Interviewer: The surface this binder covers is a patch of helices, loops and a little strand on the thiosulfate sulfurtransferase GlpE from Alteromonadaceae.

The target reads: MTQFQHIDVEQTKKMVETQTAVVVDIRDEASFCAGHIPGSLHFHNRSMQDFLQEYDEDMPLIVTCYHGISSQPAAQYFTEQGYTTVYSMDGGFTHWQTMYPEMVAQGE

The starting 93-residue minibinder reads: KKSLKSSKEFIEAFLEYLKYKAERYPELKELLEKILEKFLEFFSEDGDNELLFKFLMYLSDDDYDNYKKVIKKFIKLFEKSGSAEEILAFLKQ

Predicted complex (target, then binder):
Amino acid sequence: MTQFQHIDVEQTKKMVETQTAVVVDIRDEASFCAGHIPGSLHFHNRSMQDFLQEYDEDMPLIVTCYHGISSQPAAQYFTEQGYTTVYSMDGGFTHWQTMYPEMVAQGE
Amino acid sequence: KKSLKSSKEFIEAFLEYLKYKAERYPELKELLEKILEKFLEFFSEDGDNELLFKFLMYLSDDDYDNYKKVIKKFIKLFEKSGSAEEILAFLKQ
């Protein structure tokens, strides 16, 4: 499949808890450090080539931004780089924080 | 050159995102269109989607004040060089 998929925050929570996907947070560093989904990989101003060397193409990715809009072209970009299962999280971290305020990590 | 191939789907998604931002911040629409025209001149021949992706990353900030600062920074860089070259050099850092 050459296109990303949509996922909501409830389904994201289940996949994070079962370790069946990894969240890729594309927000700026200050926003990421202020709060992010636990276990998230921060991808901002990073080399895609380095990311491909570190993380296997078969690893399912959930790309997350502020509101679920910029994560869509970003998820498509990851898909075109060879990742076989890529989601964009609808509502972004803003919606996640509203629904699951107890599931927010800080720092890093 | 596997990582450099553009696809129509990425470009379309990227343009839809920029349209969304121009609608969300209409006072910045003309500045966004100006910057985009300069970037698309660079990409119309042999575009590098990694550079477009880095540009997307800088434009993904949803806080209006931070977004405005990023746009003003890019405009200042564009005006200094009269081209996208300095913006692209910044993004390659």
């Amino acid at each position: 499949m050459t296109q990303f998929q949509h996922i909501d925050v409830e389904q994201t929570k289940k996949m994070v808890e079962t370790q069946t996907a990894v969240v890729v947070d594309i927000r700026d560093e200050a926003s990421f450090c202020a709060g992010h989904i636990p276990g998230s990989l921060h991808f901002h101003n990073r080399s895609m080539q380095d990311f491909l060397q570190e993380y296997d193409e078969d690893m399912p990715l959930i790309v997350t931004c502020y509101h679920g809009i910029s994560s869509q072209p970003a998820a498509q970009y990851f898909t075109e780089q060879g990742y076989t299962t890529v989601y964009s999280m609808d509502g972004g971290f803003t919606h996640w924080q509203t629904m699951y305020p107890e599931m927010v990590a800080q720092g890093e | 050159k596997k990582s450099l191939k553009s696809s129509k789907e990425f470009i379309e998604a990227f343009l839809e995102y920029l349209k969304y931002k121009a609608e969300r911040y209409p006072e910045l629409k003309e500045l966004l269109e100006k910057i985009l025209e300069k970037f698309l001149e660079f990409f119309s021949e042999d575009g590098d989607n990694e550079l477009l992706f880095k540009f997307l990353m800088y434009l993904s900030d949803d806080d209006y004040d931070n977004y405005k600062k990023v746009i003003k920074k890019f405009i200042k860089l564009f005006e200094k060089s009269g081209s996208a070259e300095e913006i692209l050099a910044f993004l390659k850092q």

How do they meet?

Designer: The binder's first helix lies along the target's Ile69, Ser70, Pro73, Gln76 and Tyr77. Its third helix reaches Phe43, His44, Ala74 and Phe78, and the following loop meets Tyr66 and His67. Every structure and binding outcome here is computed, not measured.

Interviewer: Take Glu9→Tyr with Tyr17→Trp. The binder's Glu9 rests on the target's Gln76, near the like-charged Glu80, and its Tyr17 covers Ile69, Ser70 and Pro73. True or false: these swaps raise predicted affinity.

Designer: False; it stays about level. Tyr9 still touches Gln76, while Trp17 keeps the same partners and adds a hydrogen bond to Ser70. Neither that bond nor removing the charge yields a clear gain, so the starting sequence remains our working design.

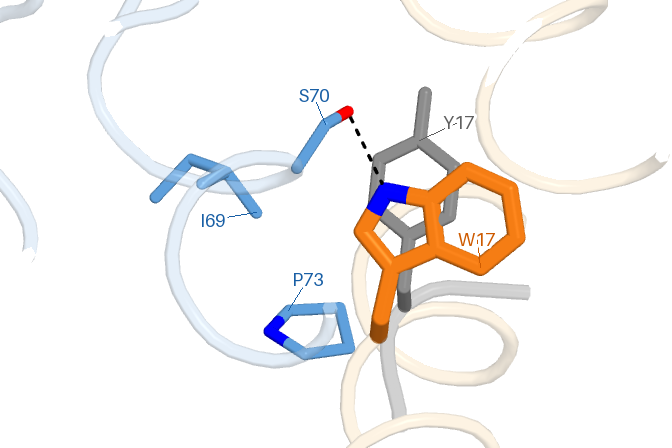
Tyr17→Trp beside the target's Ile69, Ser70 and Pro73, with the old side chain gray, the new one orange and target residues blue. The close-ups each come from a single predicted structure, whose polar contacts are dashed; the description keeps to bonds found in a majority of the models.

Interviewer: The binder's Met57, in the third helix, touches the target's Ile26, Phe43 and His44; its loop residue Ser60 grazes Ile26, Tyr66 and Ser70. Is Met57→Ile with Ser60→Asp a predicted improvement?

Designer: Yes, and it becomes the working design. Ile57 touches only His44, but Asp60 settles against Tyr66 and hydrogen-bonds to Ser70, and the binder's Tyr58 gains contact with His44. A carboxylate accepting a bond from a hydroxyl may anchor the loop, though either swap could be responsible.

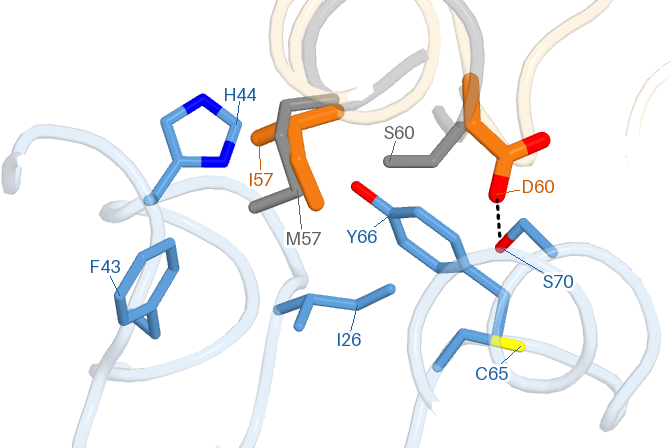
Met57→Ile and Ser60→Asp with the target's Ile26, Phe43, His44, Tyr66 and Ser70.

Interviewer: In the first helix, Phe10 lies on the target's Pro73 and Tyr77, with a backbone hydrogen bond to Glu80. Tyr20 touches Ile69, and Arg24 has no lasting partner. Do Phe10→Tyr, Tyr20→Phe and Arg24→Lys give better predicted affinity?

Designer: No, far poorer, and no reliable bound arrangement emerges. An added hydroxyl at position 10 may suit that greasy contact badly, but the swaps can't be separated.

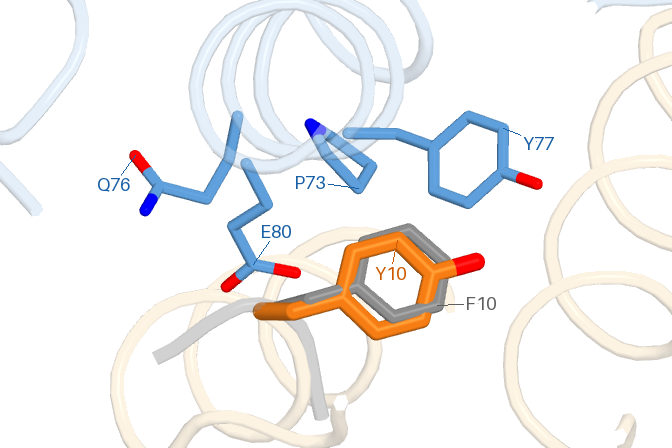
Phe10→Tyr near the target's Pro73, Gln76, Tyr77 and Glu80.

Interviewer: The binder's Glu9 touches the target's Gln76, and its Ile57 touches His44. How does Glu9→Lys with Ile57→Asp fare in the predictions?

Designer: Much worse; the binder can't be placed with confidence. Asp57 would bring a charge near the target's hydrophobic Ile26 and Phe43, plausibly at a high cost in shed water.

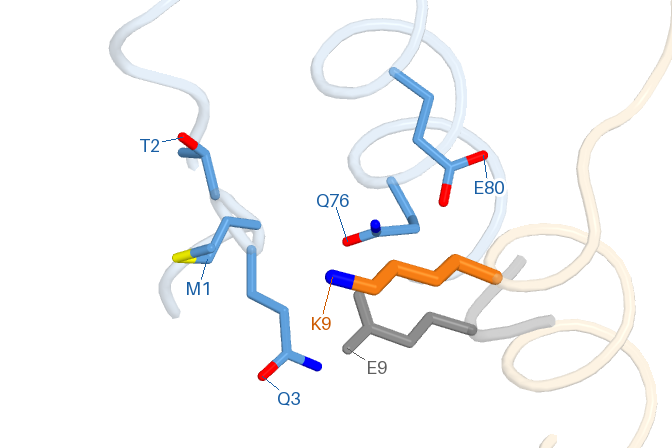
Glu9→Lys near the target's Thr2, Gln76 and Glu80.

Interviewer: In the third helix, Phe53 nestles among the target's Phe43, Met48, Ala74, Tyr77 and Phe78, and Leu56 meets Ser70, Pro73 and Ala74. Could Phe53→His with Leu56→Phe boost modelled binding?

Designer: No, it likely reduces it sharply, leaving no trustworthy complex. Histidine may be too polar for that aromatic pocket, and phenylalanine too bulky for leucine's place.

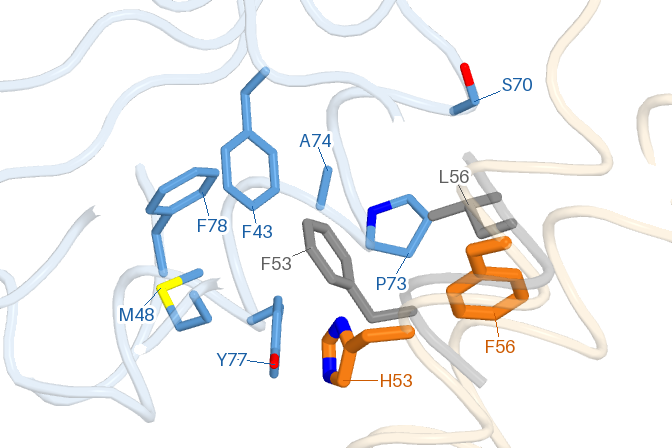
Phe53→His and Leu56→Phe with the target's Phe43, Pro73, Ala74, Tyr77 and Phe78.

Interviewer: The binder's Ser6 has no regular target contact, Phe14 brushes the target's Pro73, and Tyr20 touches Ile69. True or false: Ser6→Arg, Phe14→Ser and Tyr20→Phe raise predicted affinity.

Designer: False; it falls steeply. Those positions keep much the same contacts, yet the binder's Leu56 loses Ser70 and Ala74. Perhaps Phe14 supports the binder's own core, and a small serine lets the helices shift.

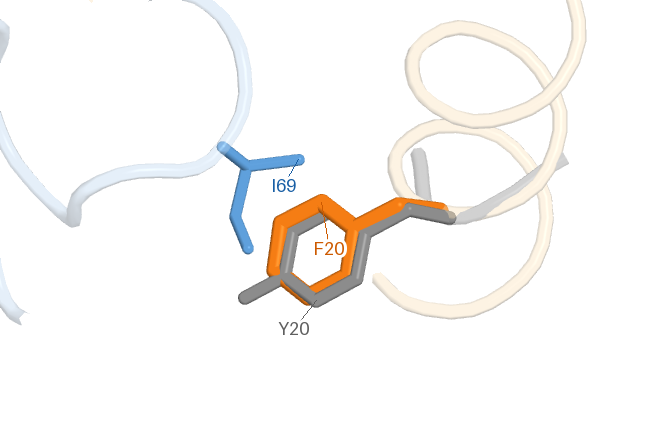
Tyr20→Phe beside the target's Ile69.

Interviewer: With the binder's Glu9 on the target's Gln76 and Phe53 in the aromatic pocket, is Glu9→Ile with Phe53→Leu a predicted improvement?

Designer: No, a step backward. Ile9 keeps Gln76, but Leu53 reaches only Ala74 and Tyr77. The binder's Leu56 also loses Ala74, and its Tyr58 loses His44 and a hydrogen bond to Asn45. Leucine is hydrophobic but seems too small to fill the pocket.

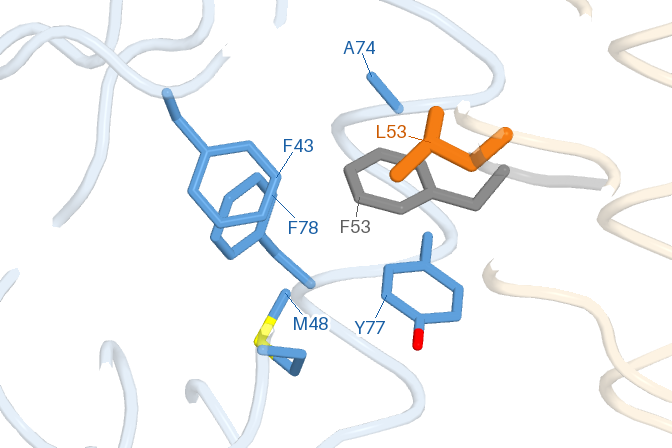
Phe53→Leu among the target's Phe43, Met48, Ala74, Tyr77 and Phe78.

Interviewer: Back to the binder's Phe10, on the target's Pro73 and Tyr77, and Tyr20, on Ile69. Does Phe10→Leu with Tyr20→Phe give better predicted affinity?

Designer: No, poorer. Leu10 touches Pro73, Gln76 and Tyr77 but lacks the backbone bond to Glu80, while Phe20 drifts off Ile69. A flat ring may fit against proline and tyrosine better than a branched chain.

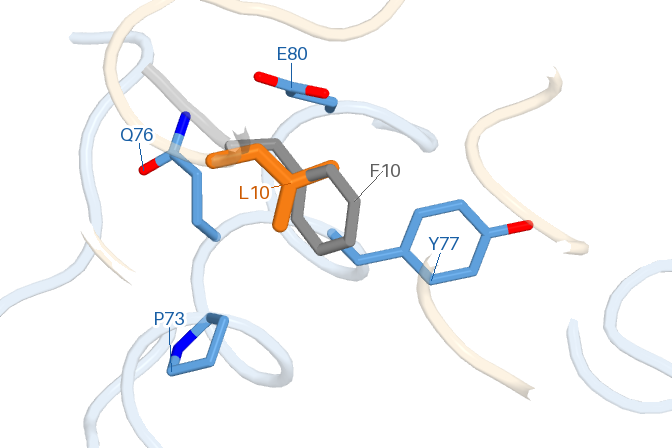
Phe10→Leu near the target's Pro73, Gln76, Tyr77 and Glu80.

Interviewer: The binder's Glu9 touches the target's Gln76, its loop residue Asp61 skims Tyr66, and its Asn66, in the fourth helix, has no steady partner. How do Glu9→Lys, Asp61→Gln and Asn66→Lys fare in the predictions?

Designer: Better, so all three enter the working design. Lys9 keeps Gln76 and hydrogen-bonds to Thr2. Gln61 only brushes Asp28 and Tyr66, and Lys66 makes no steady contact. Removing negative charge near the target's Glu80 and Asp28 may help. This also points to Asp57 as the trouble in the earlier Lys9 design.

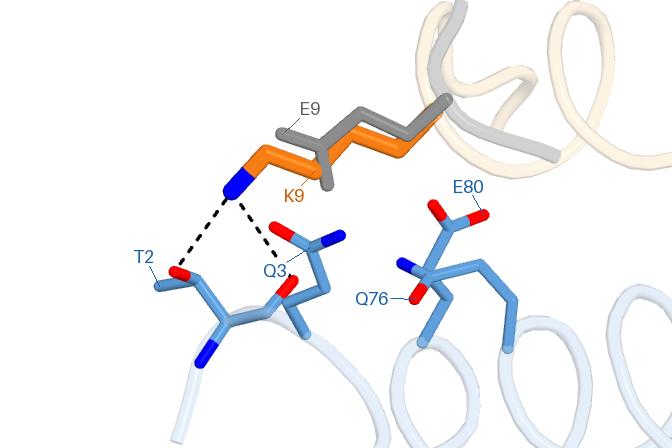
Glu9→Lys with the target's Thr2, Gln3, Gln76 and Glu80.

Interviewer: In the third helix, Asn49 leans on the target's Tyr77, and Leu56 on Ser70, Pro73 and Ala74. Could Asn49→Ala with Leu56→Asn boost modelled binding?

Designer: No, it likely weakens it greatly. Ala49 still touches Tyr77. Asn56 keeps Pro73 and bonds to the backbone of Ser70 but loses Ala74. A hydrogen bond may be poor compensation for hydrophobic packing here.

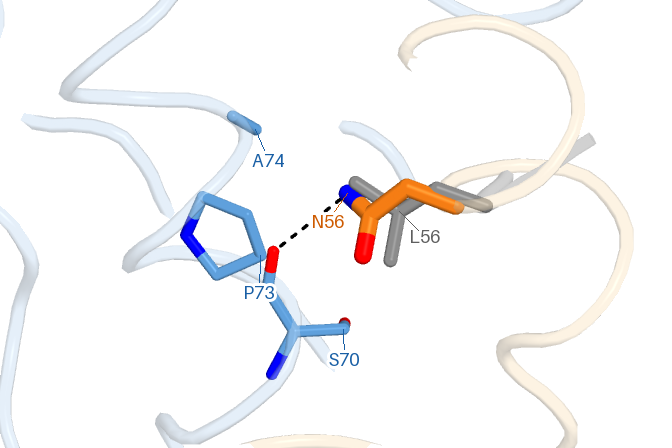
Leu56→Asn beside the target's Ser70, Pro73 and Ala74.

Interviewer: The binder's Asn49 touches the target's Tyr77, Phe53 fills the pocket, and Lys54 grazes Arg46. True or false: Asn49→Leu, Phe53→Arg and Lys54→Val raise predicted affinity.

Designer: False; it drops a long way. Leu49 hardly reaches Tyr77, and Val54 has no stable contact. Arg53 keeps Phe43 and Tyr77 and bonds to the backbone of Arg46, but gives up Ala74 and Phe78, as though its charge avoids the pocket's interior.

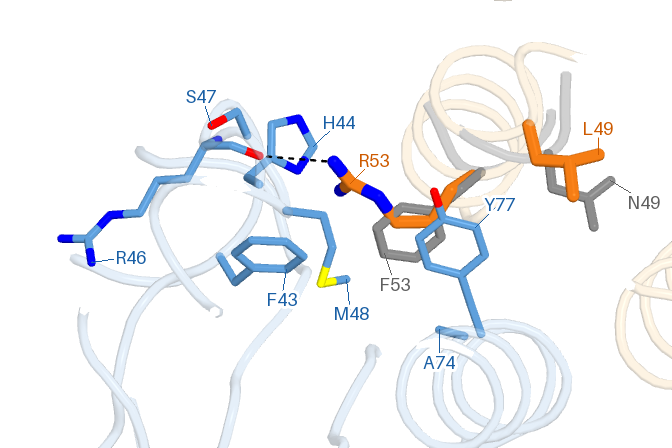
Phe53→Arg and Asn49→Leu with the target's Phe43, Arg46, Ala74 and Tyr77.

Interviewer: The binder's Phe10 and Leu56 share the target's Pro73, with Phe10 also on Tyr77 and Leu56 on Ser70 and Ala74. Is Phe10→Met with Leu56→Val a predicted improvement?

Designer: No, a large step backward. Met10 touches Gln76 and Tyr77 but loses Pro73 and the Glu80 bond, and the shorter Val56 misses Ala74. Shape appears to matter as well as hydrophobicity.

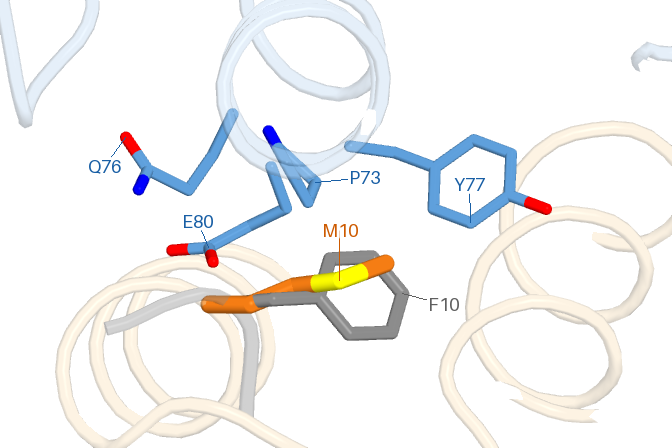
Phe10→Met near the target's Pro73, Gln76, Tyr77 and Glu80.

Interviewer: The binder's Ser7, in the first helix, hydrogen-bonds to the target's Glu80, and Phe53 contacts Phe43, Ala74, Tyr77 and Phe78. Does Ser7→Tyr with Phe53→Asn give better predicted affinity?

Designer: No, much poorer, with no dependable placement. A small polar asparagine would probably leave the pocket underfilled, and tyrosine may disturb the bond to Glu80.

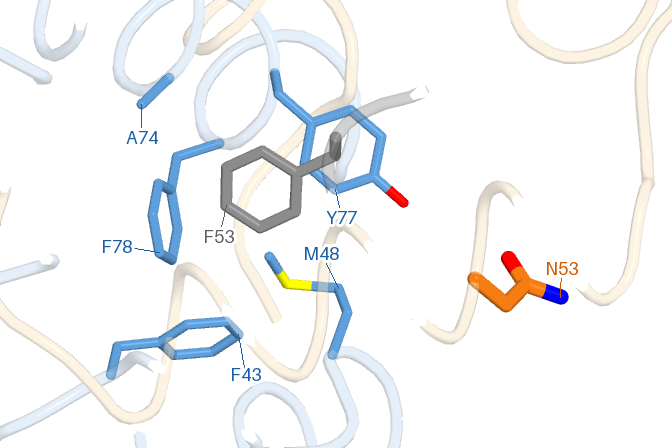
Phe53→Asn, laid onto the earlier design's pose, among the target's Phe43, Ala74, Tyr77 and Phe78.

Interviewer: Leu4, in the first helix, touches the target's Gln81, while Phe10 and Leu56 flank Pro73. How do Leu4→Ile, Phe10→Arg and Leu56→Ala fare in the predictions?

Designer: Far worse, and how the two would meet is uncertain. Adding a charge at position 10 while shrinking position 56 plausibly strips away the hydrophobic cover around Pro73.

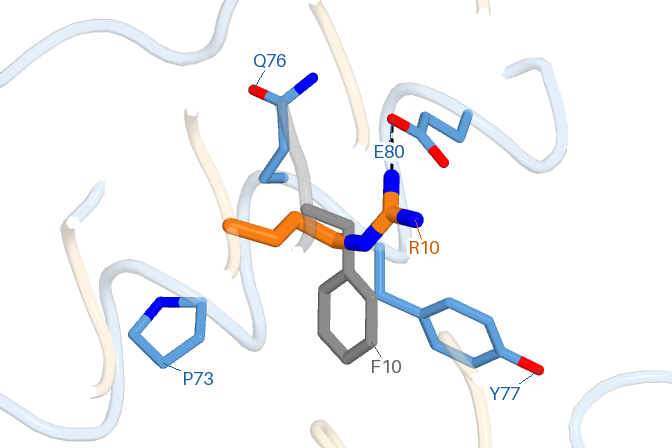
Phe10→Arg near the target's Pro73, Gln76, Tyr77 and Glu80.

Interviewer: The binder's Lys9 bonds to the target's Thr2 and touches Gln76, Asn49 touches Tyr77, and Asp60 bonds to Ser70 beside Tyr66. Could Lys9→Ile, Asn49→Thr and Asp60→Ser boost modelled binding?

Designer: No, it likely reduces it. Ile9 lies against Met1, Gln3 and Gln76, while Thr49 and Ser60 only skim the target. Losing the hydrogen bonds to Thr2 and Ser70 may outweigh the added packing.

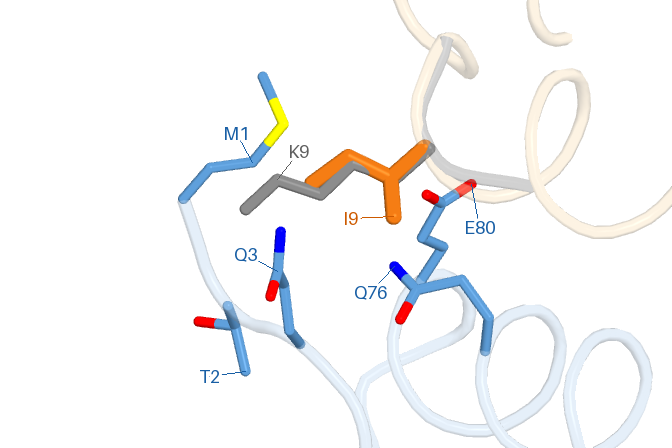
Lys9→Ile with the target's Met1, Thr2, Gln3 and Gln76.

Interviewer: Ala13, in the first helix, sits on the target's Pro73, and Asp60 on Tyr66 and Ser70. True or false: Ala13→Leu with Asp60→Trp raises predicted affinity.

Designer: False; it falls heavily. Leu13 adds the target's Phe4 and Gln76, and Trp60 adds Arg27 and Cys65, but the Ser70 bond disappears. The binder's Tyr17 loses Ile69, Asn49 loses Tyr77, and Leu56 loses Ser70. The bulk seems to push the binder out of position.

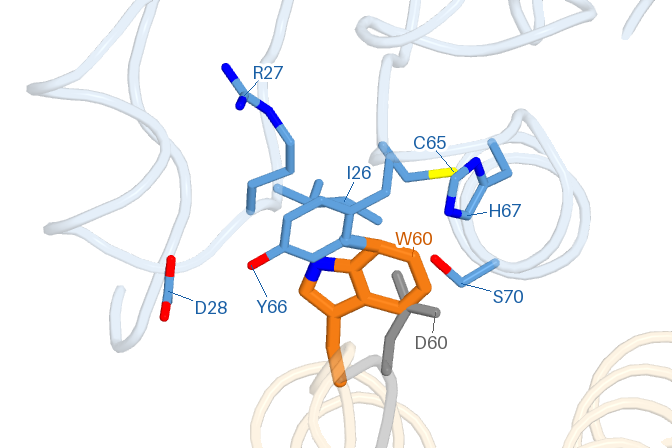
Asp60→Trp with the target's Arg27, Cys65, Tyr66 and Ser70.

Interviewer: The binder's Asn49 touches the target's Tyr77, and its Ile71, in the fourth helix, has no regular target contact. Is Asn49→Ala with Ile71→Val a predicted improvement?

Designer: Yes, and both join the working design. Ala49 scarcely touches Tyr77 and Val71 stays off the interface, so their contacts don't explain it. Elsewhere, the binder's Tyr58 regains His44 and its Asp62 adds a backbone bond to His67. The result also implicates Asn56 in the earlier Ala49 design.

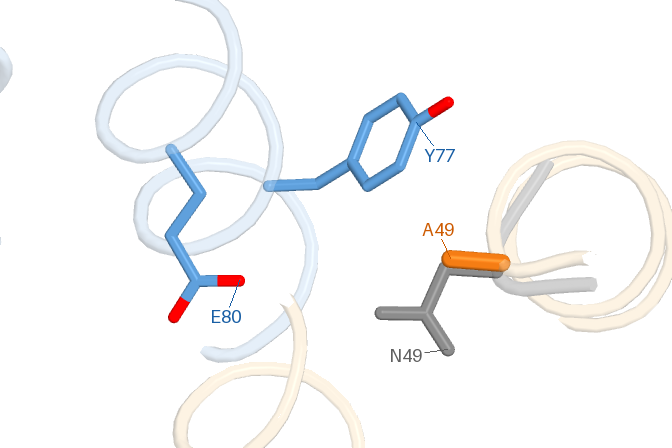
Asn49→Ala near the target's Tyr77 and Glu80.

Interviewer: The binder's Leu56 covers the target's Ser70, Pro73 and Ala74, Tyr58 touches His44 and bonds to Asn45, and Asp60 bonds to Ser70. Do Leu56→Asn, Tyr58→Gln and Asp60→Lys give better predicted affinity?

Designer: No, far poorer, without a convincing complex. A hydrophobic contact, an aromatic ring and a hydrogen-bond acceptor go at once, and any of those losses could matter.

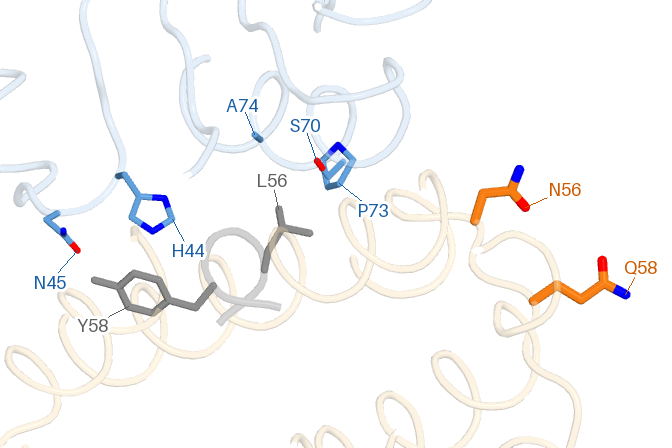
Leu56→Asn and Tyr58→Gln, laid onto the earlier design's pose, with the target's His44, Asn45, Ser70, Pro73 and Ala74.

Interviewer: The binder's Ser7 now only grazes the target's Glu80, and Tyr17 rests on Ile69 and Ser70. How does Ser7→His with Tyr17→Phe fare in the predictions?

Designer: Worse. His7 touches Tyr77 and Glu80 and bonds to Gln81, and Phe17 adds Pro73. But the binder's Tyr58 loses His44 and Asn45, and its Asp62 loses a bond to His67. Gains along the first helix may come at the expense of the other side.

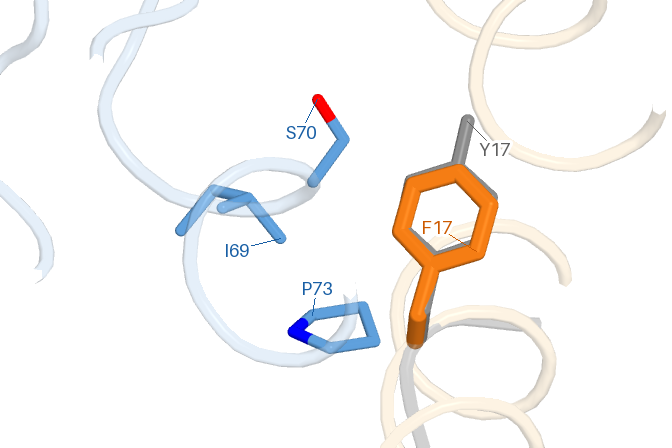
Tyr17→Phe beside the target's Ile69, Ser70 and Pro73.

Interviewer: Which design comes out best overall?

Designer: The one carrying Glu9→Lys, Asn49→Ala, Met57→Ile, Ser60→Asp, Asp61→Gln, Asn66→Lys and Ile71→Val. It is predicted to bind far better than the start, with a confidently modelled interface.

Its sequence is: KKSLKSSKKFIEAFLEYLKYKAERYPELKELLEKILEKFLEFFSEDGDAELLFKFLIYLDQDDYDKYKKVVKKFIKLFEKSGSAEEILAFLKQ

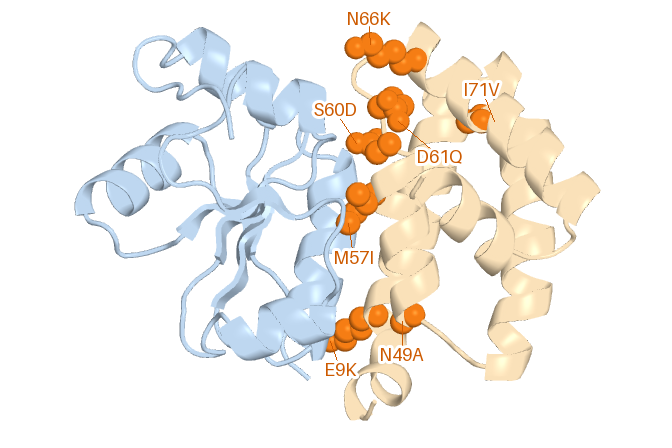
The whole final complex, with the target pale blue, the binder pale orange and side chains that differ from the start as orange spheres.

Interviewer: So what does this target want from a binder?

Designer: Swaps came in groups, so individual roles are inferred. The predictions favor a closely fitted hydrophobic center: Phe53 in the target's pocket of Phe43, Ala74, Tyr77 and Phe78, Leu56 against Pro73 and Ala74, and Phe10 and a small Ala13 over Pro73. Around it, they favor aromatic rings at binder positions 17 and 20 by the target's Ile69, and a hydrophobic Ile57, which in the final model reaches Ile26, Phe43 and His44.

At the rim, they favor hydrogen bonds from the binder's Tyr58, Asp60 and Asp62 to the target's Asn45, Ser70 and His67 respectively, with Lys9 and Gln61 replacing acids near the target's own. They disfavor polar, charged or reshaped side chains at 10, 53 and 56, an acid at 57, added bulk at 13 and 60, and new contacts that cost established ones.